# Reshaping a minibinder for a rhodanese-like protein

The target is a rhodanese-like domain-containing protein from Periweissella beninensis.

Target sequence: MNMQKKYPSARKNINNNLTPQAIAQSIVSKNSPYFLIDIRKIPDEQHVKYIKSAHSIPRSELRALLPQFDKQKIYIICDWCAGSLASRKAIVTLLDAGLDAHELPGGVDVWYQMNLPTDS

Starting minibinder: VKIKDLTLDELIKVADSAGYSPEQEMERYERYSDSEGYTPEQLAYKALYDIIKYTEPDDDDIRAGLAA

Every structure and outcome here is a computed prediction, not a measurement from an assay.

## Round 1: A18F/Y32D/E56Q

How does A18F/Y32D/E56Q affect the starting design's binding? Favourably: predicted binding improves, and this variant becomes the baseline.

The binder's Phe18, in helix 1, keeps alanine's packing and backbone hydrogen bond with target Leu85. In helix 2, Tyr32 lay against target Gln46, Val48 and Trp80, whereas Asp32 pairs its backbone with that of target His47. In a loop, Gln56 trades glutamate's salt bridge with target Arg59 for contact with target Ser60. No one substitution can take the credit.

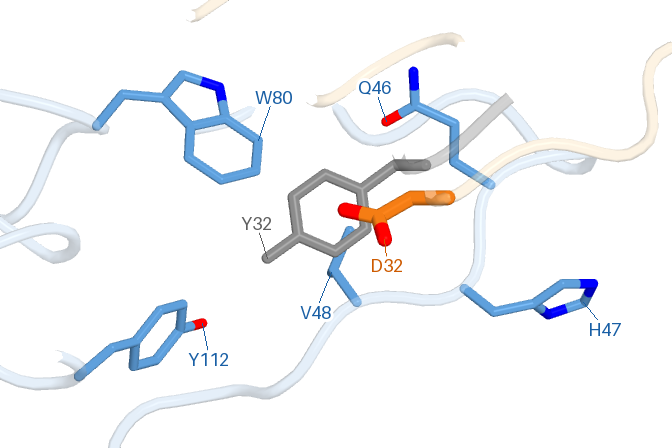
Y32D near target Gln46, His47, Val48 and Trp80, with the old side chain gray, the new one orange and target residues blue. The close-ups each come from a single predicted structure, whose polar contacts are dashed; the text goes by what most predictions agree on, which may be fewer bonds.

## Round 2: D32Y/T55Q/Q56E

Is binding enhanced by D32Y/T55Q/Q56E? No, it is predicted to be essentially unaltered, and the baseline stays.

The restored Tyr32 regains its packing and keeps the backbone bond to target His47. In helix 3, Gln55 replaces threonine's packing against target Leu85 and Ala86 with a hydrogen bond to the Ala86 backbone. Binder Glu56 forms a salt bridge, this time with target Lys41. The gains and losses may simply cancel.

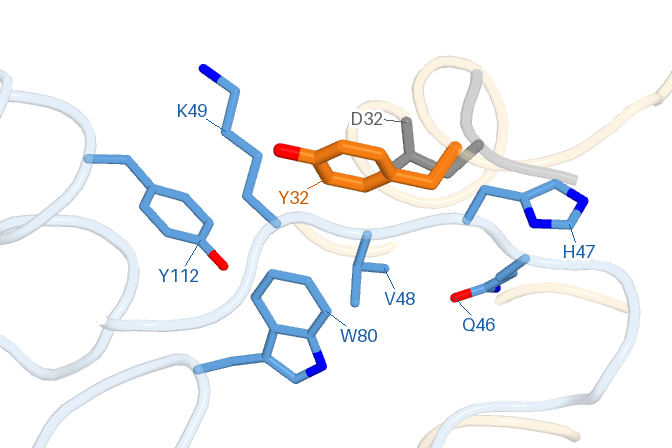
D32Y beside target Gln46, His47, Val48 and Trp80.

## Round 3: E25D/D61G

What does E25D/D61G mean for binding? Reduced binding is predicted, so both substitutions are dropped.

Asp61, in binder helix 4, rests on target Leu85 and forms a salt bridge with target Lys89. Glycine has no side chain to do either, and the binder docks differently. Its Asp25 now lies near target Asp109, where Glu25 only grazed target Trp80. Lost attraction and new repulsion could both contribute.

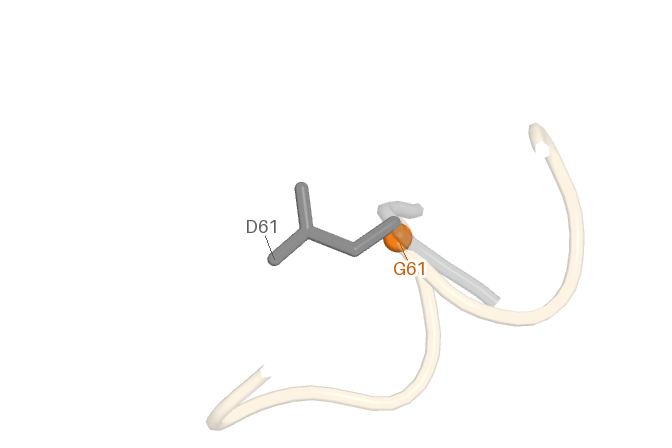
D61G, with the old binder laid onto the new pose and no target residue close enough to draw.

## Round 4: Y20R/D58E/D61S

Would Y20R/D58E/D61S outcompete the baseline? No, it is predicted to lose by a wide margin.

In the baseline, the binder's loop residue Tyr20 hydrogen-bonds to target Asp79 and nestles against target Cys81 and Ser84. Binder Asp58 and Asp61 pair with target Lys6 and Lys89, respectively. Arginine could in principle pair with an aspartate, but it may fit poorly where a ring sat. The variant cannot be placed reliably, so its contacts are unknown.

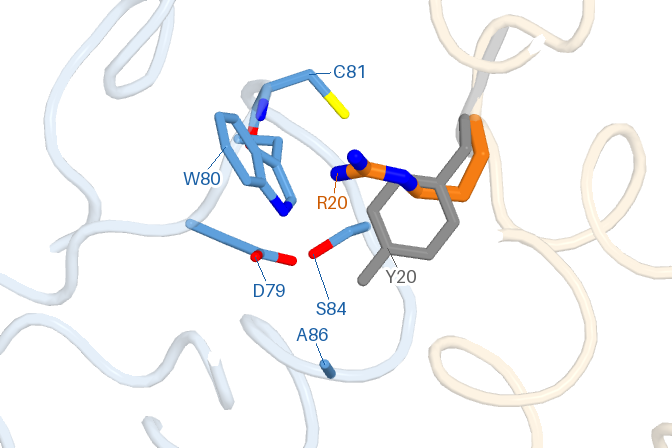
Y20R laid onto the earlier pose, near target Asp79, Cys81 and Ser84.

## Round 5: G19L/Y29K/K46I

What effect does G19L/Y29K/K46I have? A very unfavourable one: predicted binding suffers badly, and the baseline holds.

Target Glu45 normally takes a hydrogen bond from binder Tyr29 in helix 2 and a salt bridge from binder Lys46 in helix 3. Both partners change here, while Leu19 adds bulk to a loop that skims target Gly83 and Ser84. Either disruption could matter, but there is no dependable pose to tell them apart.

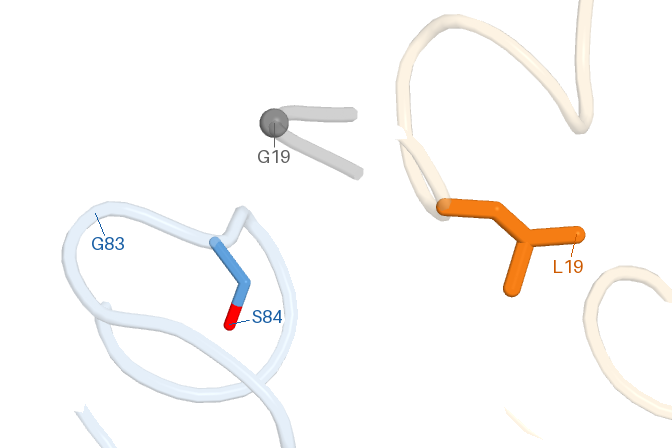
G19L laid onto the earlier pose, beside target Gly83 and Ser84.

## Round 6: Y29L/K46R/P57Y

Does Y29L/K46R/P57Y enhance binding? No, predicted binding is greatly diminished, and the variant is set aside.

The same two partners of target Glu45 change. Arg46 preserves the positive charge, but Leu29 has no hydroxyl to offer. Replacing binder Pro57, which only brushes target Lys89, may also loosen its loop. These remain inferences, since no convincing complex emerges.

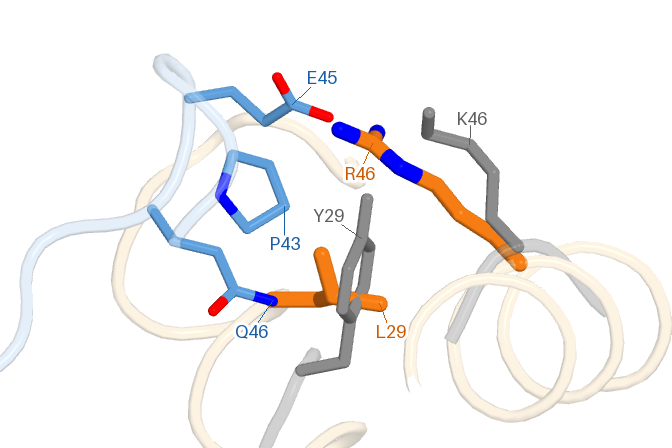
Y29L/K46R laid onto the earlier pose, near target Pro43, Glu45 and Gln46.

## Round 7: D32E/D34A/Y54W

What is the binding consequence of D32E/D34A/Y54W? Predicted binding is about the same, so the baseline is kept.

In helix 3, binder Tyr54 leans on target Arg40 and Lys41, and Trp54 retains the Lys41 contact. Either ring can plausibly lie along lysine's hydrocarbon stem. Binder Glu32 loses the backbone bond to target His47, while loop position 34 stays at the fringe of the interface.

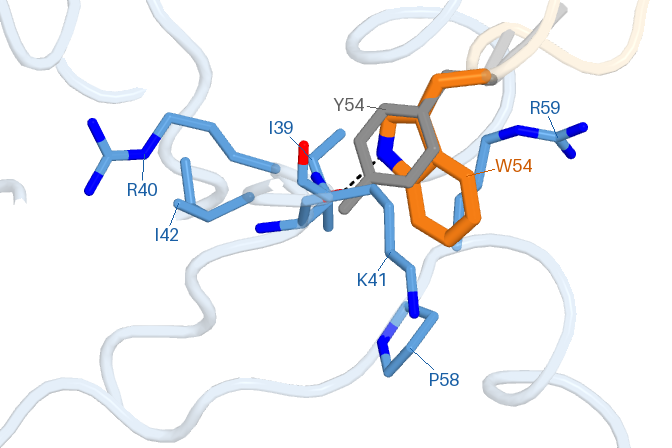
Y54W near target Arg40, Lys41, Ile42 and Arg59.

## Round 8: Y20H/Y29F/P57L

Would Y20H/Y29F/P57L beat the baseline to the target? No, it is expected to fall far behind.

Two binder tyrosines give way to other rings. His20 is shorter than the tyrosine that reaches target Asp79, and Phe29 lacks the hydroxyl for bonding to target Glu45. Aromatic character alone may not be enough, although the binder also loses Pro57 and its placement is too uncertain to interpret.

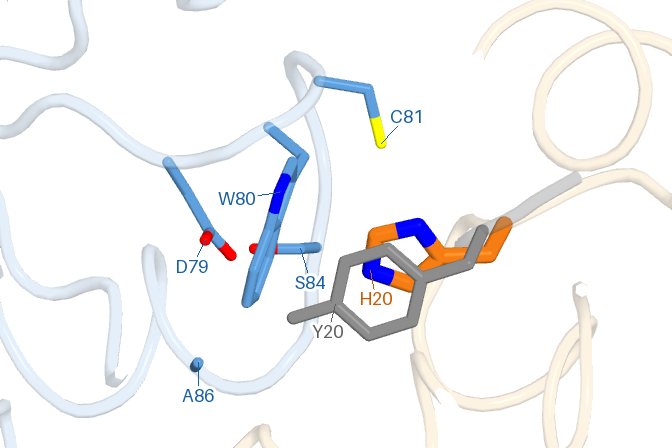
Y20H among target Asp79, Trp80, Cys81 and Ser84.

## Round 9: G19Q/Y20W/D61L

How does binding respond to G19Q/Y20W/D61L? Unfavourably: it drops steeply in the prediction, and nothing is carried forward.

Gln19 and Trp20 both enlarge the binder loop that sits against target Cys81 and Ser84, possibly crowding it. Leu61 might suit target Leu85, but it cannot replace aspartate's salt bridge with target Lys89. No trustworthy pose is available to check either idea.

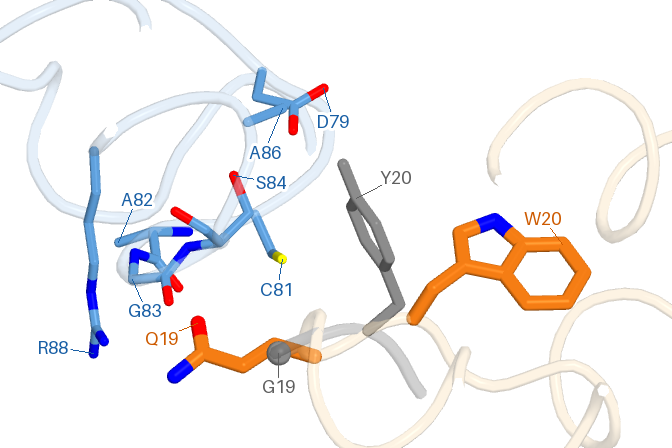
G19Q/Y20W laid onto the earlier pose, near target Asp79, Cys81, Gly83 and Ser84.

## Round 10: S33Y/I51L

Is binding enhanced by S33Y/I51L? Yes, predicted binding is greatly enhanced, and the pair joins the baseline.

In helix 2, binder Ser33 already touches target Glu45 and Gln46. Tyr33 keeps both and extends to target Pro43, and aromatic rings often pack well against proline. Nearby, binder Asp34 settles against target Glu45. Leu51, in helix 3, only grazes target Trp80, as isoleucine did. The visible gains cluster around Tyr33, but neither substitution is tested alone.

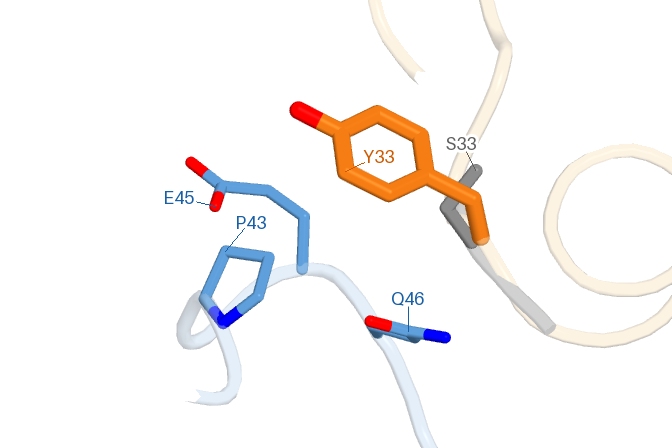
S33Y beside target Pro43, Glu45 and Gln46.

## Round 11: V1M/P22V/R28H

Where does V1M/P22V/R28H leave binding? It is predicted to be reduced, and the baseline stands.

Arg28, in binder helix 2, lies against target Trp80 and forms a salt bridge with target Asp109. The variant adopts another pose, in which His28 merely brushes target Leu85. Binder positions 1 and 22 make no lasting target contact before or after, though they could act indirectly.

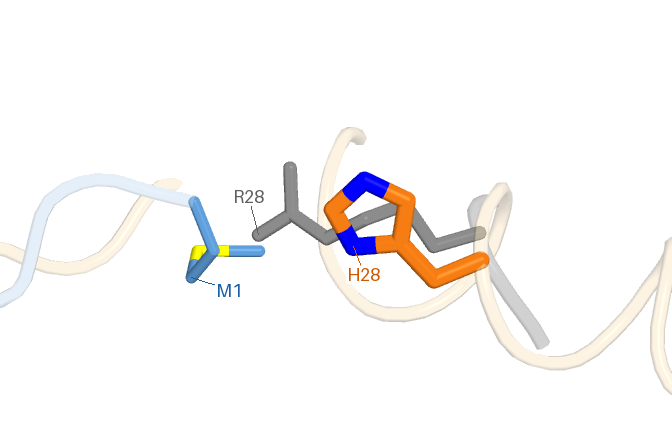
R28H near target Met1, with the old binder laid onto the new pose.

## Round 12: F18L/Q24R/D58S

Would F18L/Q24R/D58S outcompete the baseline? No, the prediction has it losing heavily.

Leu18 puts a branched side chain where phenylalanine meets target Leu85. Binder Gln24 and Asp58 have only glancing contacts, with target Asp109 and Lys89 respectively, and both replacements make the binder less negative. With no reliable pose for the variant, the contacts do not explain so large a loss.

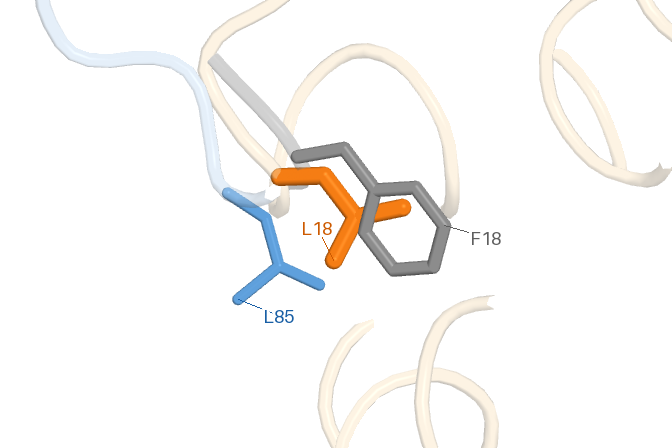
F18L laid onto the earlier pose, beside target Leu85.

## Round 13: S17A/R28H

What effect does S17A/R28H have on binding? A strongly unfavourable one is predicted, so neither substitution is kept.

Binder His28 still rests on target Trp80, but arginine's salt bridge to target Asp109 becomes a hydrogen bond. Binder Glu25 now sits near that same aspartate, and a mostly neutral histidine may do little to offset the repulsion. Binder Tyr33 also slips off target Pro43. Position 17 stays clear of the target, though an indirect effect remains possible.

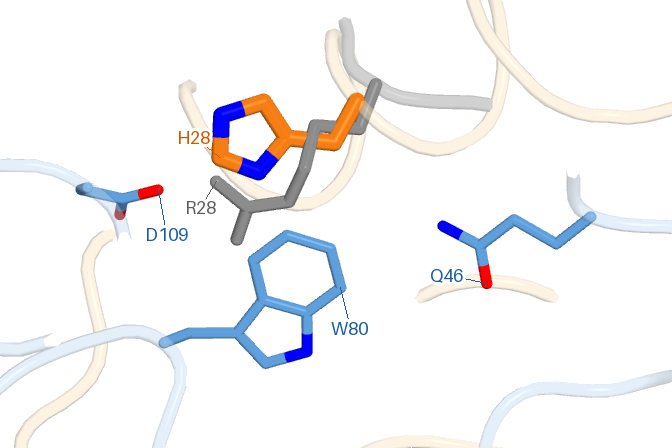
R28H beside target Gln46, Trp80 and Asp109.

## Round 14: F18Q/Y20R/D61N

Does F18Q/Y20R/D61N strengthen binding? No, computed binding is sharply diminished, leaving the baseline in place.

Gln18 offers a polar group to the nonpolar target Leu85, Arg20 removes the ring beside target Asp79 and Cys81, and Asn61 lacks the charge that pairs with target Lys89. All three are plausible costs, but the variant finds no well-defined position on the target.

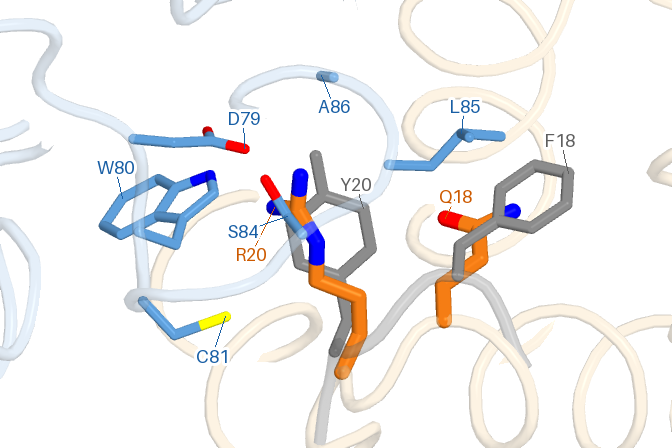
F18Q/Y20R laid onto the earlier pose, near target Asp79, Cys81 and Leu85.

## Round 15: F18L/Y20R/Y33R

What does F18L/Y20R/Y33R do to binding? Much weaker binding is predicted, and the variant is discarded.

The binder loses three rings at once: Phe18 against target Leu85, Tyr20 against target Asp79, Cys81 and Ser84, and Tyr33 against target Pro43, Glu45 and Gln46. The pose becomes uncertain. Putting arginines near the target's acidic residues apparently does not make up for the lost rings.

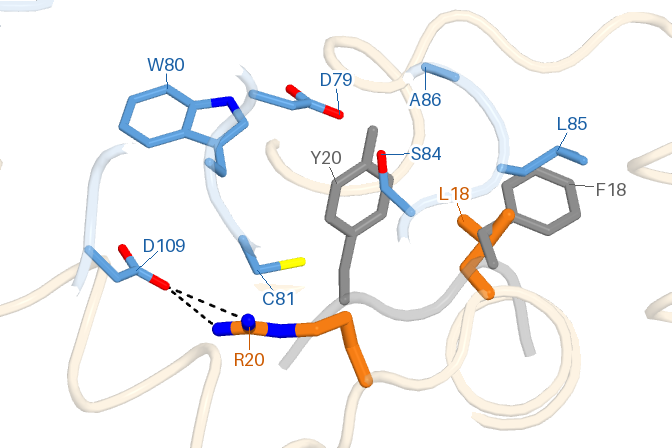
F18L/Y20R near target Asp79, Cys81, Ser84 and Leu85.

## Round 16: R28Y/T55H/D61E

Would R28Y/T55H/D61E win the target from the baseline? Plausibly not: they look evenly matched in the prediction, so the baseline remains.

The binder sits differently, however. Arg28 and Asp61 lose their salt bridges to target Asp109 and Lys89, and position 55 loses its backbone hydrogen bond to target Arg59. Tyr28 now just skims target Leu85, His55 target Pro8 and Ala10, and Glu61 target Lys12. Such faint contacts do not explain the tie.

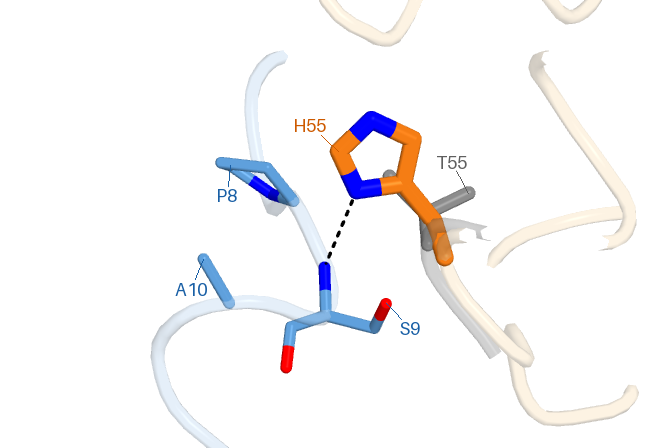
T55H near target Pro8, Ser9 and Ala10, with the old binder laid onto the new pose.

## Round 17: F18M/E25L/D34E

How does F18M/E25L/D34E affect binding? Favourably: modelled binding improves, and all three substitutions enter the baseline.

The flexible, nonpolar Met18 preserves the packing and backbone bond with target Leu85. Neither Leu25 nor Glu34 holds a steady contact, although Asp34 had bonded to target Glu45 and His47. Elsewhere, binder Arg28 and Tyr29 gain hydrogen bonds to target Gln46, and binder Gln24 settles against target Asp109.

Removing the acid at position 25 may help near that aspartate, but this is not isolated. The gain comes despite Arg28 losing its salt bridge and Tyr33 leaving target Pro43, so neither contact appears essential.

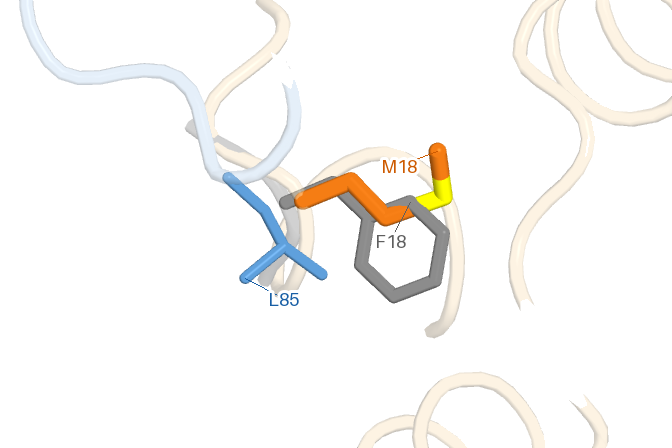
F18M beside target Leu85.

## Round 18: Q24R/R28L/Y54L

Is binding enhanced by Q24R/R28L/Y54L? No, it is predicted to be far weaker, and the baseline is unchanged.

The binder shifts to another pose, with Arg24 losing glutamine's contact with target Asp109. Leu28 meets target Leu85 instead of Gln46, Val48 and Trp80, while Leu54 meets target Arg88, Ile91 and Val92 instead of Lys41 and Pro43. This new packing seems a poor exchange for the old mix of packing and hydrogen bonding.

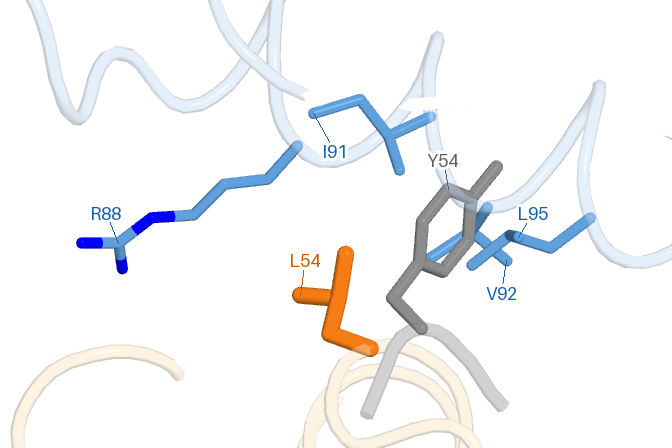
Y54L near target Arg88, Ile91 and Val92, with the old binder laid onto the new pose.

## Round 19: Y20Q/L51F/Y54M

What is the consequence of Y20Q/L51F/Y54M? Predicted binding is greatly reduced, so the baseline is retained.

Flexible chains replace two binder rings, Tyr20 against target Asp79, Trp80, Cys81 and Ser84, and Tyr54 against target Lys41 and Pro43. Phe51 adds bulk where leucine hardly reaches target Trp80. Lost ring packing is a reasonable guess, though the modelled complex is too uncertain to confirm it.

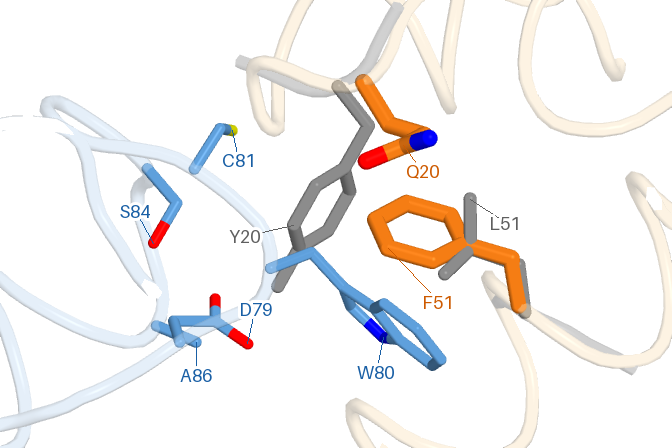
Y20Q/L51F laid onto the earlier pose, near target Asp79, Trp80, Cys81 and Ser84.

## The final design

The best design is the one from round 17, which carries A18M/E25L/Y32D/S33Y/D34E/I51L/E56Q relative to the start. It is predicted to bind far better than the starting minibinder, and its interface is modelled with confidence.

Final sequence: VKIKDLTLDELIKVADSMGYSPEQLMERYERDYESEGYTPEQLAYKALYDLIKYTQPDDDDIRAGLAA

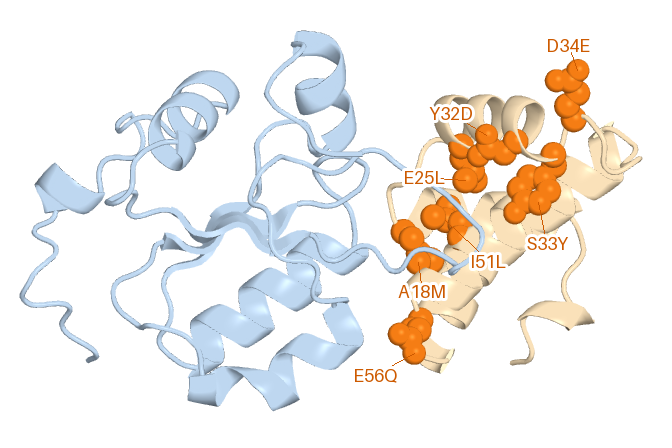
The final complex, with the target pale blue, the binder pale orange and side chains that differ from the start as orange spheres.

## What this target wants from a binder

Because substitutions always come in groups, the preference at any one position is an inference. The predictions most consistently favour tyrosine at binder position 20, hydrogen-bonding to target Asp79 and packing against target Trp80, Cys81 and Ser84. Every variant with arginine, histidine, tryptophan or glutamine there fares far worse. Nearby, position 18 holds target Leu85 through packing and a backbone bond. Methionine and phenylalanine appear there in improved designs, leucine and glutamine only in losing ones.

Along helix 2, the predictions favour Arg28, Tyr29 and Tyr33, large side chains with polar tips that all end up hydrogen-bonded to target Gln46. Arg28 also covers target Val48 and Trp80, and binder Gln24 rests against target Asp109. Binder positions 32 and 34 look more forgiving.

Further along, they favour an aromatic residue at binder position 54 against target Lys41. Binder Thr55 and Gln56 make backbone hydrogen bonds to target Arg59, and the acidic Asp58 and Asp61 pair with target Lys89.

The changes to avoid are those that recur in designs with weaker predicted binding: replacing the binder's Tyr20, Tyr29, Lys46 or Pro57, enlarging Gly19, putting arginine at 24 or histidine at 28, losing the ring at 54, and removing the negative charge at 61.